Antibody variants against a DUF4873 domain-containing protein

The target was a DUF4873 domain-containing protein from Actinomycetes, possibly a single domain of it: MSAPTTPDTPNTTPVVHEPGESYDGPALVGGVEVRVRLRGHFQPIDGLFHWWGRVAADDSLDDGRSGSVVTLRTAYGEAPARLSDRDPWGRFRVSGTGRPPF

The starting antibody Fv, numbered sequentially along each of VH and VL, was: VH: EVQLLESGGGLVQPGGSLRLSCAASGFTFNIYDMSWVRQAPGKGLEWVSSINSNGGNTYYADSVKGRFTISRDNSKNTLYLQMNSLRAEDTAVYYCARQRYYTTPGESYFDVWGQGTTVTVSS VL: QAVLTQPASLSASPGASASLTCTLRSGISVSGYAIYWYQQKPGSPPQYLLRYSSDSDKQQGSGVPSRFSGSKDASANAGILLISGLQSEDEADYYCMINHNGRSVFGGGTKLTVL

Folding the sequences together gives this model.
Amino acid sequence: MSAPTTPDTPNTTPVVHEPGESYDGPALVGGVEVRVRLRGHFQPIDGLFHWWGRVAADDSLDDGRSGSVVTLRTAYGEAPARLSDRDPWGRFRVSGTGRPPF
Amino acid sequence: EVQLLESGGGLVQPGGSLRLSCAASGFTFNIYDMSWVRQAPGKGLEWVSSINSNGGNTYYADSVKGRFTISRDNSKNTLYLQMNSLRAEDTAVYYCARQRYYTTPGESYFDVWGQGTTVTVSS
Amino acid sequence: QAVLTQPASLSASPGASASLTCTLRSGISVSGYAIYWYQQKPGSPPQYLLRYSSDSDKQQGSGVPSRFSGSKDASANAGILLISGLQSEDEADYYCMINHNGRSVFGGGTKLTVL
């Protein structure tokens, strides 16, 4: 189901989550449930948080997805993520900048 | 393995209230959006309500808006539907459904359905 | 006018093919929508079958046999579910669905009888 652009009820006060520097756990990567291992750091030179990692192999994430931007969602948030460099075991590299999805 | 199990249905008079529950197991509940879909006797499927994975956004069909409240407790892997001011036309089997999103923005579908719980609203 | 219209019933013989239509109302075009299909057997919940948007943009549901396939008929403004090699267990209700204005909208369903 696609979500309407405007929620019917206002957000409740969520549990405050501060971005971490790492995450190892389940995620939805372009709608596919897989495990991810993510890292990140703030880069002072450009003033942005950079994050990256690996996405476990899944047949629904094939070579045609390389170079694409998808939504990566964890229990802590979501962010745009670029998929690249699928290895011979089918694992994508994933990266993004700004507020991480963890 | 992946399972959704609804409960809380029953017989209720018009104007009454019921609270439906949906117990989820076999998957990571707190990263999925969830929905309720109902089916009146001998009729087709009608989407009722959806809630996003962290519970922050909720959505309702016009026919139930203001009367029904969807919620979830991610610590208990449970989805809820509070139904107030029930009417005869709310009589249906209520299904809990797990949402998946297709890569195209604005597309979602229901990949896992529960067995349903029956709500009967009659005088 | 309903957003999606399906014939109430359809019959076909074992081993034959059935073509189930899902017609969009005037004012919206099948070319702008992916069509999702669900099967519901008596006494059971619906199950996701497949999605069709184009031959290069489609998805088979997990465990769904390849004899189930989707297409579109642009001249009829309709999505099509094709079931080839019909088996008795294919006797069920079939629902189409689209995402329209941010909401899931179902057709009224077709009861398929396999004689």

All structures here were modeled, so every effect on binding is a prediction rather than a measurement.

The first variant changed VH glutamine 99 to leucine. The starting design had no reliable placement on the target, so Gln99 had no known partners. Predicted binding was reduced. The variant could not be placed reliably either, leaving no contacts to explain the result.

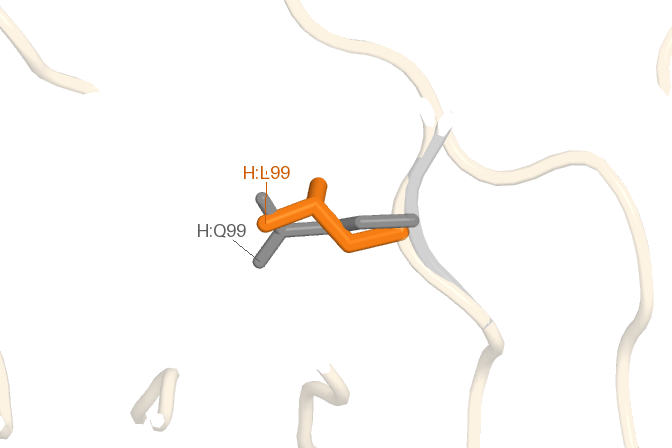
VH glutamine 99 to leucine is overlaid on the new pose, old side chain gray and new one orange, with no target residue (blue in close-ups) near enough to draw. The close-ups each come from a single predicted structure, whose polar contacts are dashed; the text follows the consensus of the predictions, so the two can differ.

Again from the starting design, VH aspartate 33 went to glutamine and VH glutamate 107 to lysine, replacing two acidic residues of unknown contacts. The pair reduced predicted binding. The loops became more positive, but their position on the target stayed uncertain.

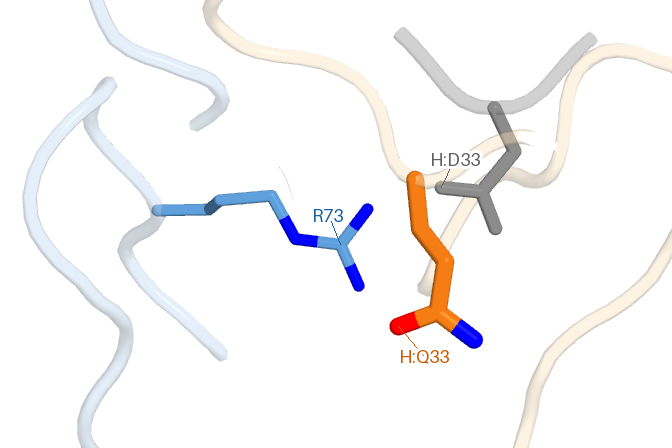
VH aspartate 33 to glutamine is shown with target Arg73.

Next came VH asparagine 57 to glutamine and VH tyrosine 59 to arginine, both in CDR-H2 and without assigned partners. Predicted binding fell, and no trustworthy pose emerged to suggest why.

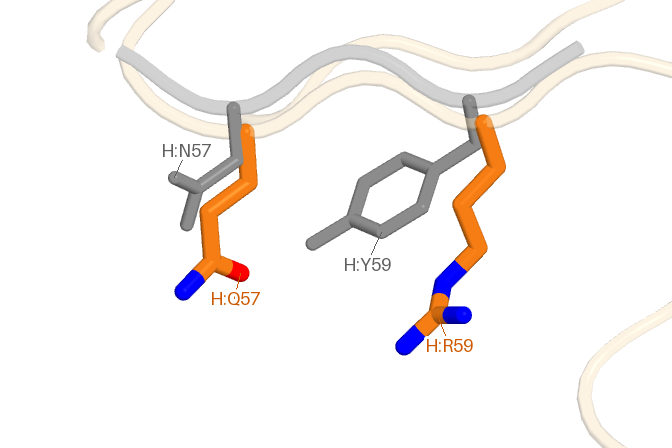
VH asparagine 57 to glutamine and tyrosine 59 to arginine are overlaid on the new pose, with no target residue in range.

Another variant changed VH phenylalanine 27 to lysine in CDR-H1 and VH glycine 56 to threonine in CDR-H2, where contacts were likewise unknown. Predicted binding was reduced and the placement remained unresolved. The starting sequence was still the best design so far.

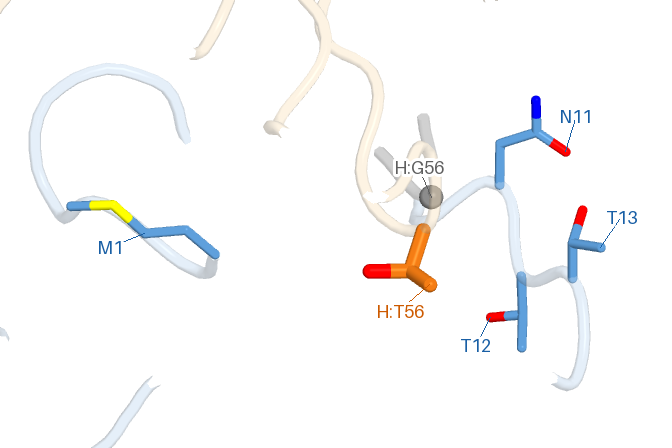
VH glycine 56 to threonine is shown with target Met1, Asn11, Thr12 and Thr13.

In CDR-H1, VH isoleucine 31, also without defined partners, was changed to leucine. Predicted binding improved greatly, and this became the best design so far. The antibody now had a well-defined pose, with VH Leu31 nestled against target Pro26, Ala27, Leu28, Glu33 and Thr74 and making a backbone hydrogen bond to target Arg73. Leucine is the same size as isoleucine but branches farther from the backbone, so the gain probably came from shape.

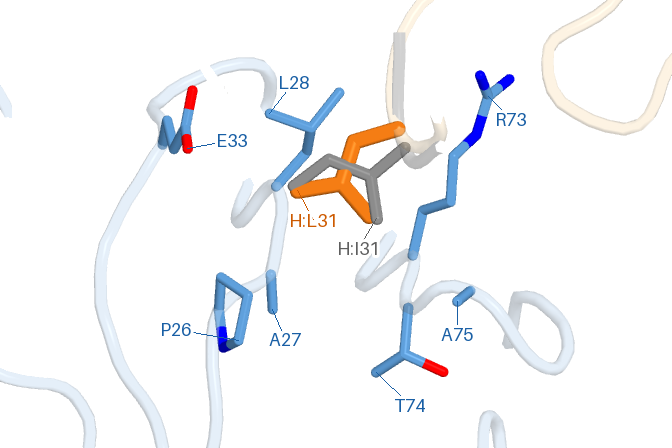
VH isoleucine 31 to leucine is shown among target Pro26, Ala27, Leu28, Glu33, Arg73, Thr74 and Ala75.

On that background, VH aspartate 33 went to tyrosine and VH tyrosine 101, in CDR-H3, to glutamine. Asp33 had formed a salt bridge with target Arg73, while Tyr101 had grazed target Gly31 and Arg73. The result was reduced predicted binding. VH Tyr33 lay against the arginine and VH Gln101 hydrogen-bonded to it, which perhaps did not make up for the lost charge pairing.

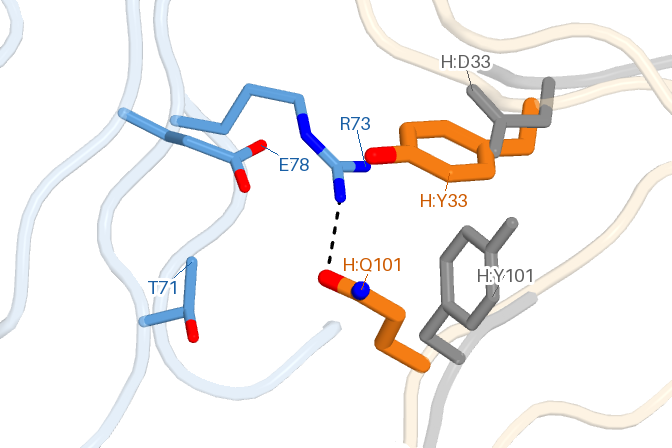
VH aspartate 33 to tyrosine and tyrosine 101 to glutamine are shown with target Thr71, Arg73 and Glu78.

VH phenylalanine 27 to tyrosine was then paired with VH glycine 55 to arginine. The old residues had lightly touched target Glu33 and Asn11, respectively. Predicted binding declined. VH Arg55 made a backbone hydrogen bond to target Asn11 and a salt bridge with target Glu78, but sat near the positive target Arg73. VH Tyr27 held no lasting contact, and VH Thr28 lost its backbone hydrogen bond to target Glu33. Repulsion and that lost bond may have outweighed the gains.

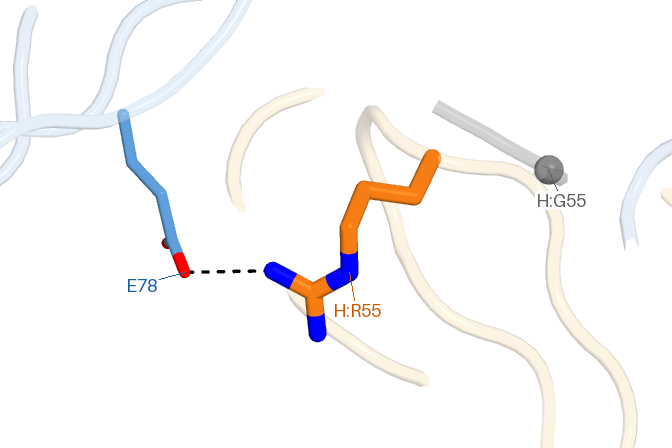
VH glycine 55 to arginine is overlaid on the new pose beside target Glu78.

The following variant changed VH serine 53 to methionine and VH tyrosine 101 to phenylalanine. Both had brushed target Arg73, and the tyrosine also target Gly31. Predicted binding was essentially unchanged, so neither replacement was kept. VH Met53 rested against target Arg73 and Gly77, while VH Phe101 only skimmed the arginine. The extra packing brought no evident net benefit.

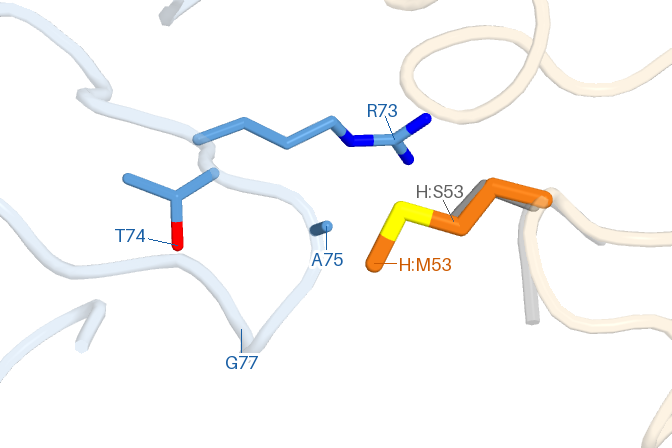
VH serine 53 to methionine is shown with target Arg73, Thr74, Ala75 and Gly77.

VH phenylalanine 27 to asparagine came with VH threonine 104 to isoleucine. Phe27 had just reached target Glu33, and Thr104, in CDR-H3, had leaned on target Met1. Predicted binding was sharply reduced, and the antibody no longer had a dependable pose. An aromatic residue at VH 27 often supports the fold of CDR-H1, so losing it may have unsettled VH Leu31, although the two replacements were not tested apart.

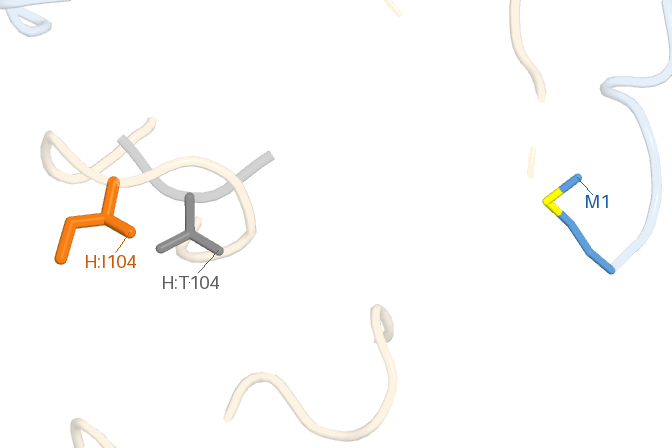
VH threonine 104 to isoleucine is shown with target Met1.

Next, VH asparagine 57 went to threonine and VH tyrosine 109 to alanine. Asn57 had rested on target Pro7, whereas Tyr109, in CDR-H3, had no persistent partner. Predicted binding improved, and both replacements joined Leu31 in the best design so far. VH Thr57 still met target Pro7, and VH Ala109 made no stable contact. Elsewhere, VH Tyr101 settled against target Arg73, and VH Arg100 lost a hydrogen bond to the backbone of target Gly31. An indirect adjustment of CDR-H3 was plausible, but contacts at the replaced positions did not explain the gain.

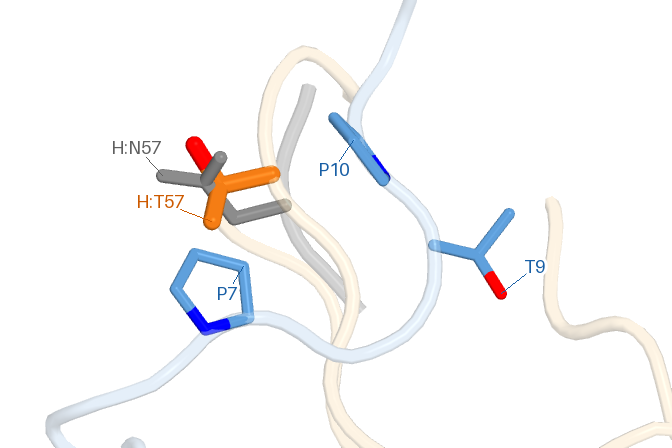
VH asparagine 57 to threonine is shown with target Pro7, Thr9 and Pro10.

VH tyrosine 59 to phenylalanine removed the hydroxyl from a ring that had lain against target Ala3 and Pro7. This left predicted binding about the same, and the replacement was not retained. The pose moved, VH Phe59 had no consistent contact, and VH Lys65 lost its packing and salt bridge with target Asp8. These contacts near the target's N-terminus therefore seemed dispensable.

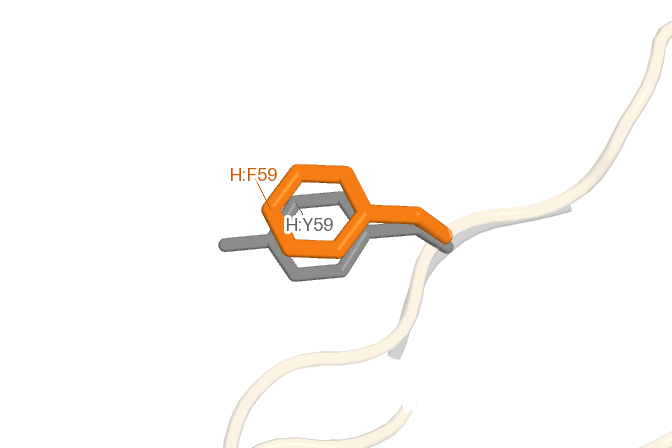
VH tyrosine 59 to phenylalanine is overlaid on the new pose, with no target residue close enough to draw.

Another variant combined VH asparagine 30 to glutamate with VH glutamate 107 to phenylalanine. Asn30 had grazed target Ala75, and Glu107 had shared a backbone-to-backbone hydrogen bond with target Met1. A large reduction in predicted binding followed. In a shifted pose, VH Glu30 pressed against target Ala75 and VH Phe107 found no regular partner. VH Tyr59 left target Pro7, and the salt bridge from VH Lys65 to target Asp8 broke. Similar losses had just been tolerated, so the contacts offered no clear explanation.

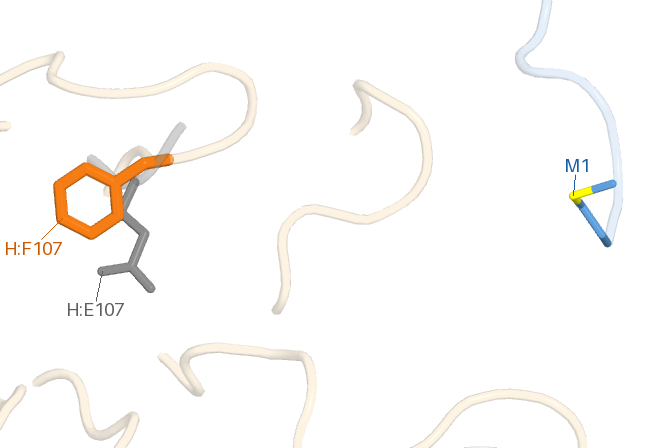
VH glutamate 107 to phenylalanine is shown with target Met1.

VH tyrosine 101 to phenylalanine was then combined with VH glutamate 107 to methionine. Tyr101 by now lay against target Met1, Leu28 and Arg73, and Glu107 had its backbone bond to target Met1. Predicted binding was improved, and both replacements were carried forward. The antibody shifted, seating VH Phe101 against target Leu28, Gly30, Gly31 and Thr71, while VH Met107 had no lasting contact. VH Tyr102 gained packing and a backbone hydrogen bond with target Arg65, and VH Thr103 paired backbones with target Thr71. VH Thr28, Tyr59 and Lys65 lost their packing against target Pro26, Pro7 and Asp8, respectively. A ring without a hydroxyl may have suited this largely nonpolar patch, but Phe101 had brought no gain alongside VH Met53, so it could not take sole credit.

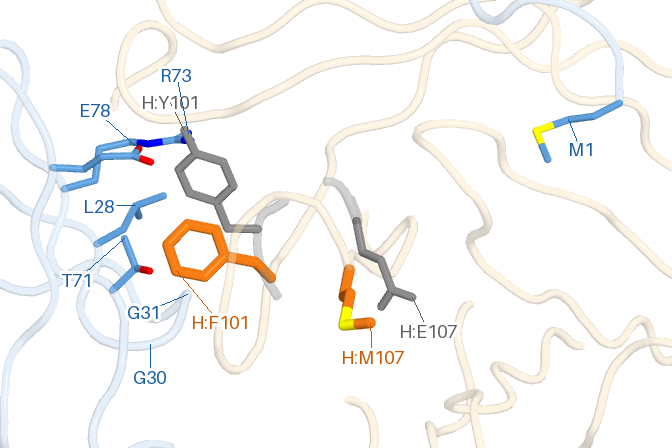
VH tyrosine 101 to phenylalanine and glutamate 107 to methionine are shown with target Met1, Leu28, Gly30, Gly31, Thr71, Arg73 and Glu78.

From there, VH tyrosine 32 went to isoleucine and VH threonine 58 to glutamate. Tyr32 had contacted target Leu28 and Glu33, hydrogen-bonding to the latter, while Thr58 had no stable partner. Predicted binding dropped steeply. VH Ile32 kept only target Leu28, VH Glu58 stayed unengaged, and as the pose moved VH Tyr102 lost its backbone bond to target Arg65. Isoleucine has no hydroxyl to offer target Glu33, a likely cause, though the added charge could also have mattered.

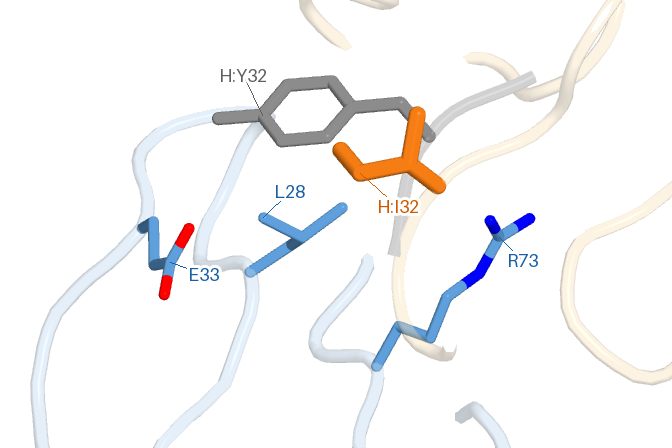
VH tyrosine 32 to isoleucine is shown with target Leu28, Glu33 and Arg73.

VH asparagine 30 to serine was paired with VH leucine 31 to isoleucine. Asn30 had brushed target Ala75, and Leu31 had sat against target Pro26, Ala27, Leu28, Glu33 and Thr74. Predicted binding was greatly reduced. VH Ser30 still brushed target Ala75, and VH Ile31 kept all of leucine's partners and added that alanine. Yet the pose changed: VH Thr28 regained target Pro26, VH Phe101 traded target Gly30 and Gly31 for Arg73, and VH Tyr102 lost its backbone bond to target Arg65. Together with the earlier single replacement at VH 31, this suggested that side-chain shape mattered more than a longer list of neighbors.

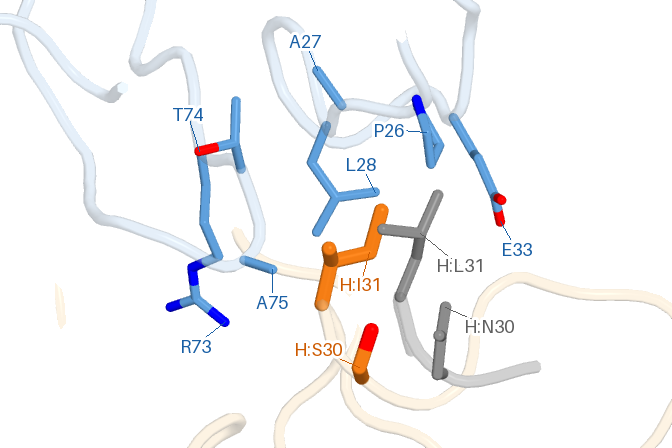
VH asparagine 30 to serine and leucine 31 to isoleucine are shown with target Pro26, Ala27, Leu28, Glu33, Arg73, Thr74 and Ala75.

The best design overall carried VH Leu31, Thr57, Phe101, Met107 and Ala109, with VL unaltered, a confidently modeled interface and predicted binding greatly improved over the start: VH: EVQLLESGGGLVQPGGSLRLSCAASGFTFNLYDMSWVRQAPGKGLEWVSSINSNGGTTYYADSVKGRFTISRDNSKNTLYLQMNSLRAEDTAVYYCARQRFYTTPGMSAFDVWGQGTTVTVSS VL: QAVLTQPASLSASPGASASLTCTLRSGISVSGYAIYWYQQKPGSPPQYLLRYSSDSDKQQGSGVPSRFSGSKDASANAGILLISGLQSEDEADYYCMINHNGRSVFGGGTKLTVL

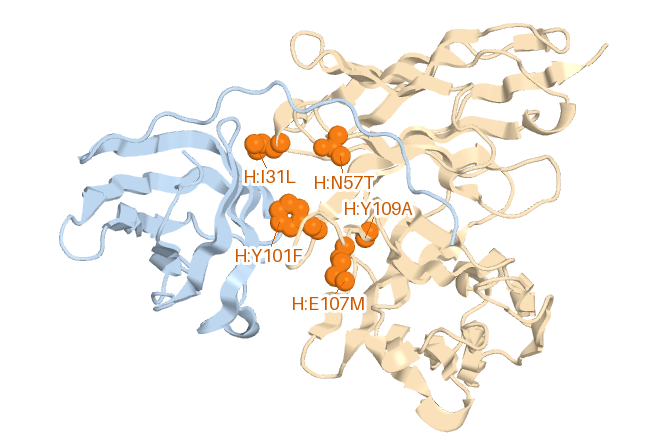
The final complex is shown with the target pale blue, the antibody pale orange and side chains that differ from the start as orange spheres.

The predictions favored a binder that used CDR-H1 and CDR-H3 to grip the target strands bearing Leu28, Glu33, Thr71 and Arg73. The clearest preference was for leucine at VH 31. Around it, the models favored hydrogen-bonding side chains, VH Thr28 and Tyr32, facing target Glu33, and an acidic VH Asp33 facing target Arg73, with VH Ser53 alongside. In CDR-H3, the aromatic VH Phe101 covered the patch around target Leu28, VH Arg100 met target Gly31, and VH Pro105 lay on target Thr71 and Arg73. VH Tyr102 and Thr103 added backbone bonds to target Arg65 and Thr71.

The predictions argued against isoleucine at VH 31. Less firmly, because the replacements came in pairs, they disfavored giving up VH Phe27, Tyr32 or Asp33, or placing positive charge beside target Arg73. Contacts with the target's N-terminal stretch appeared to be expendable.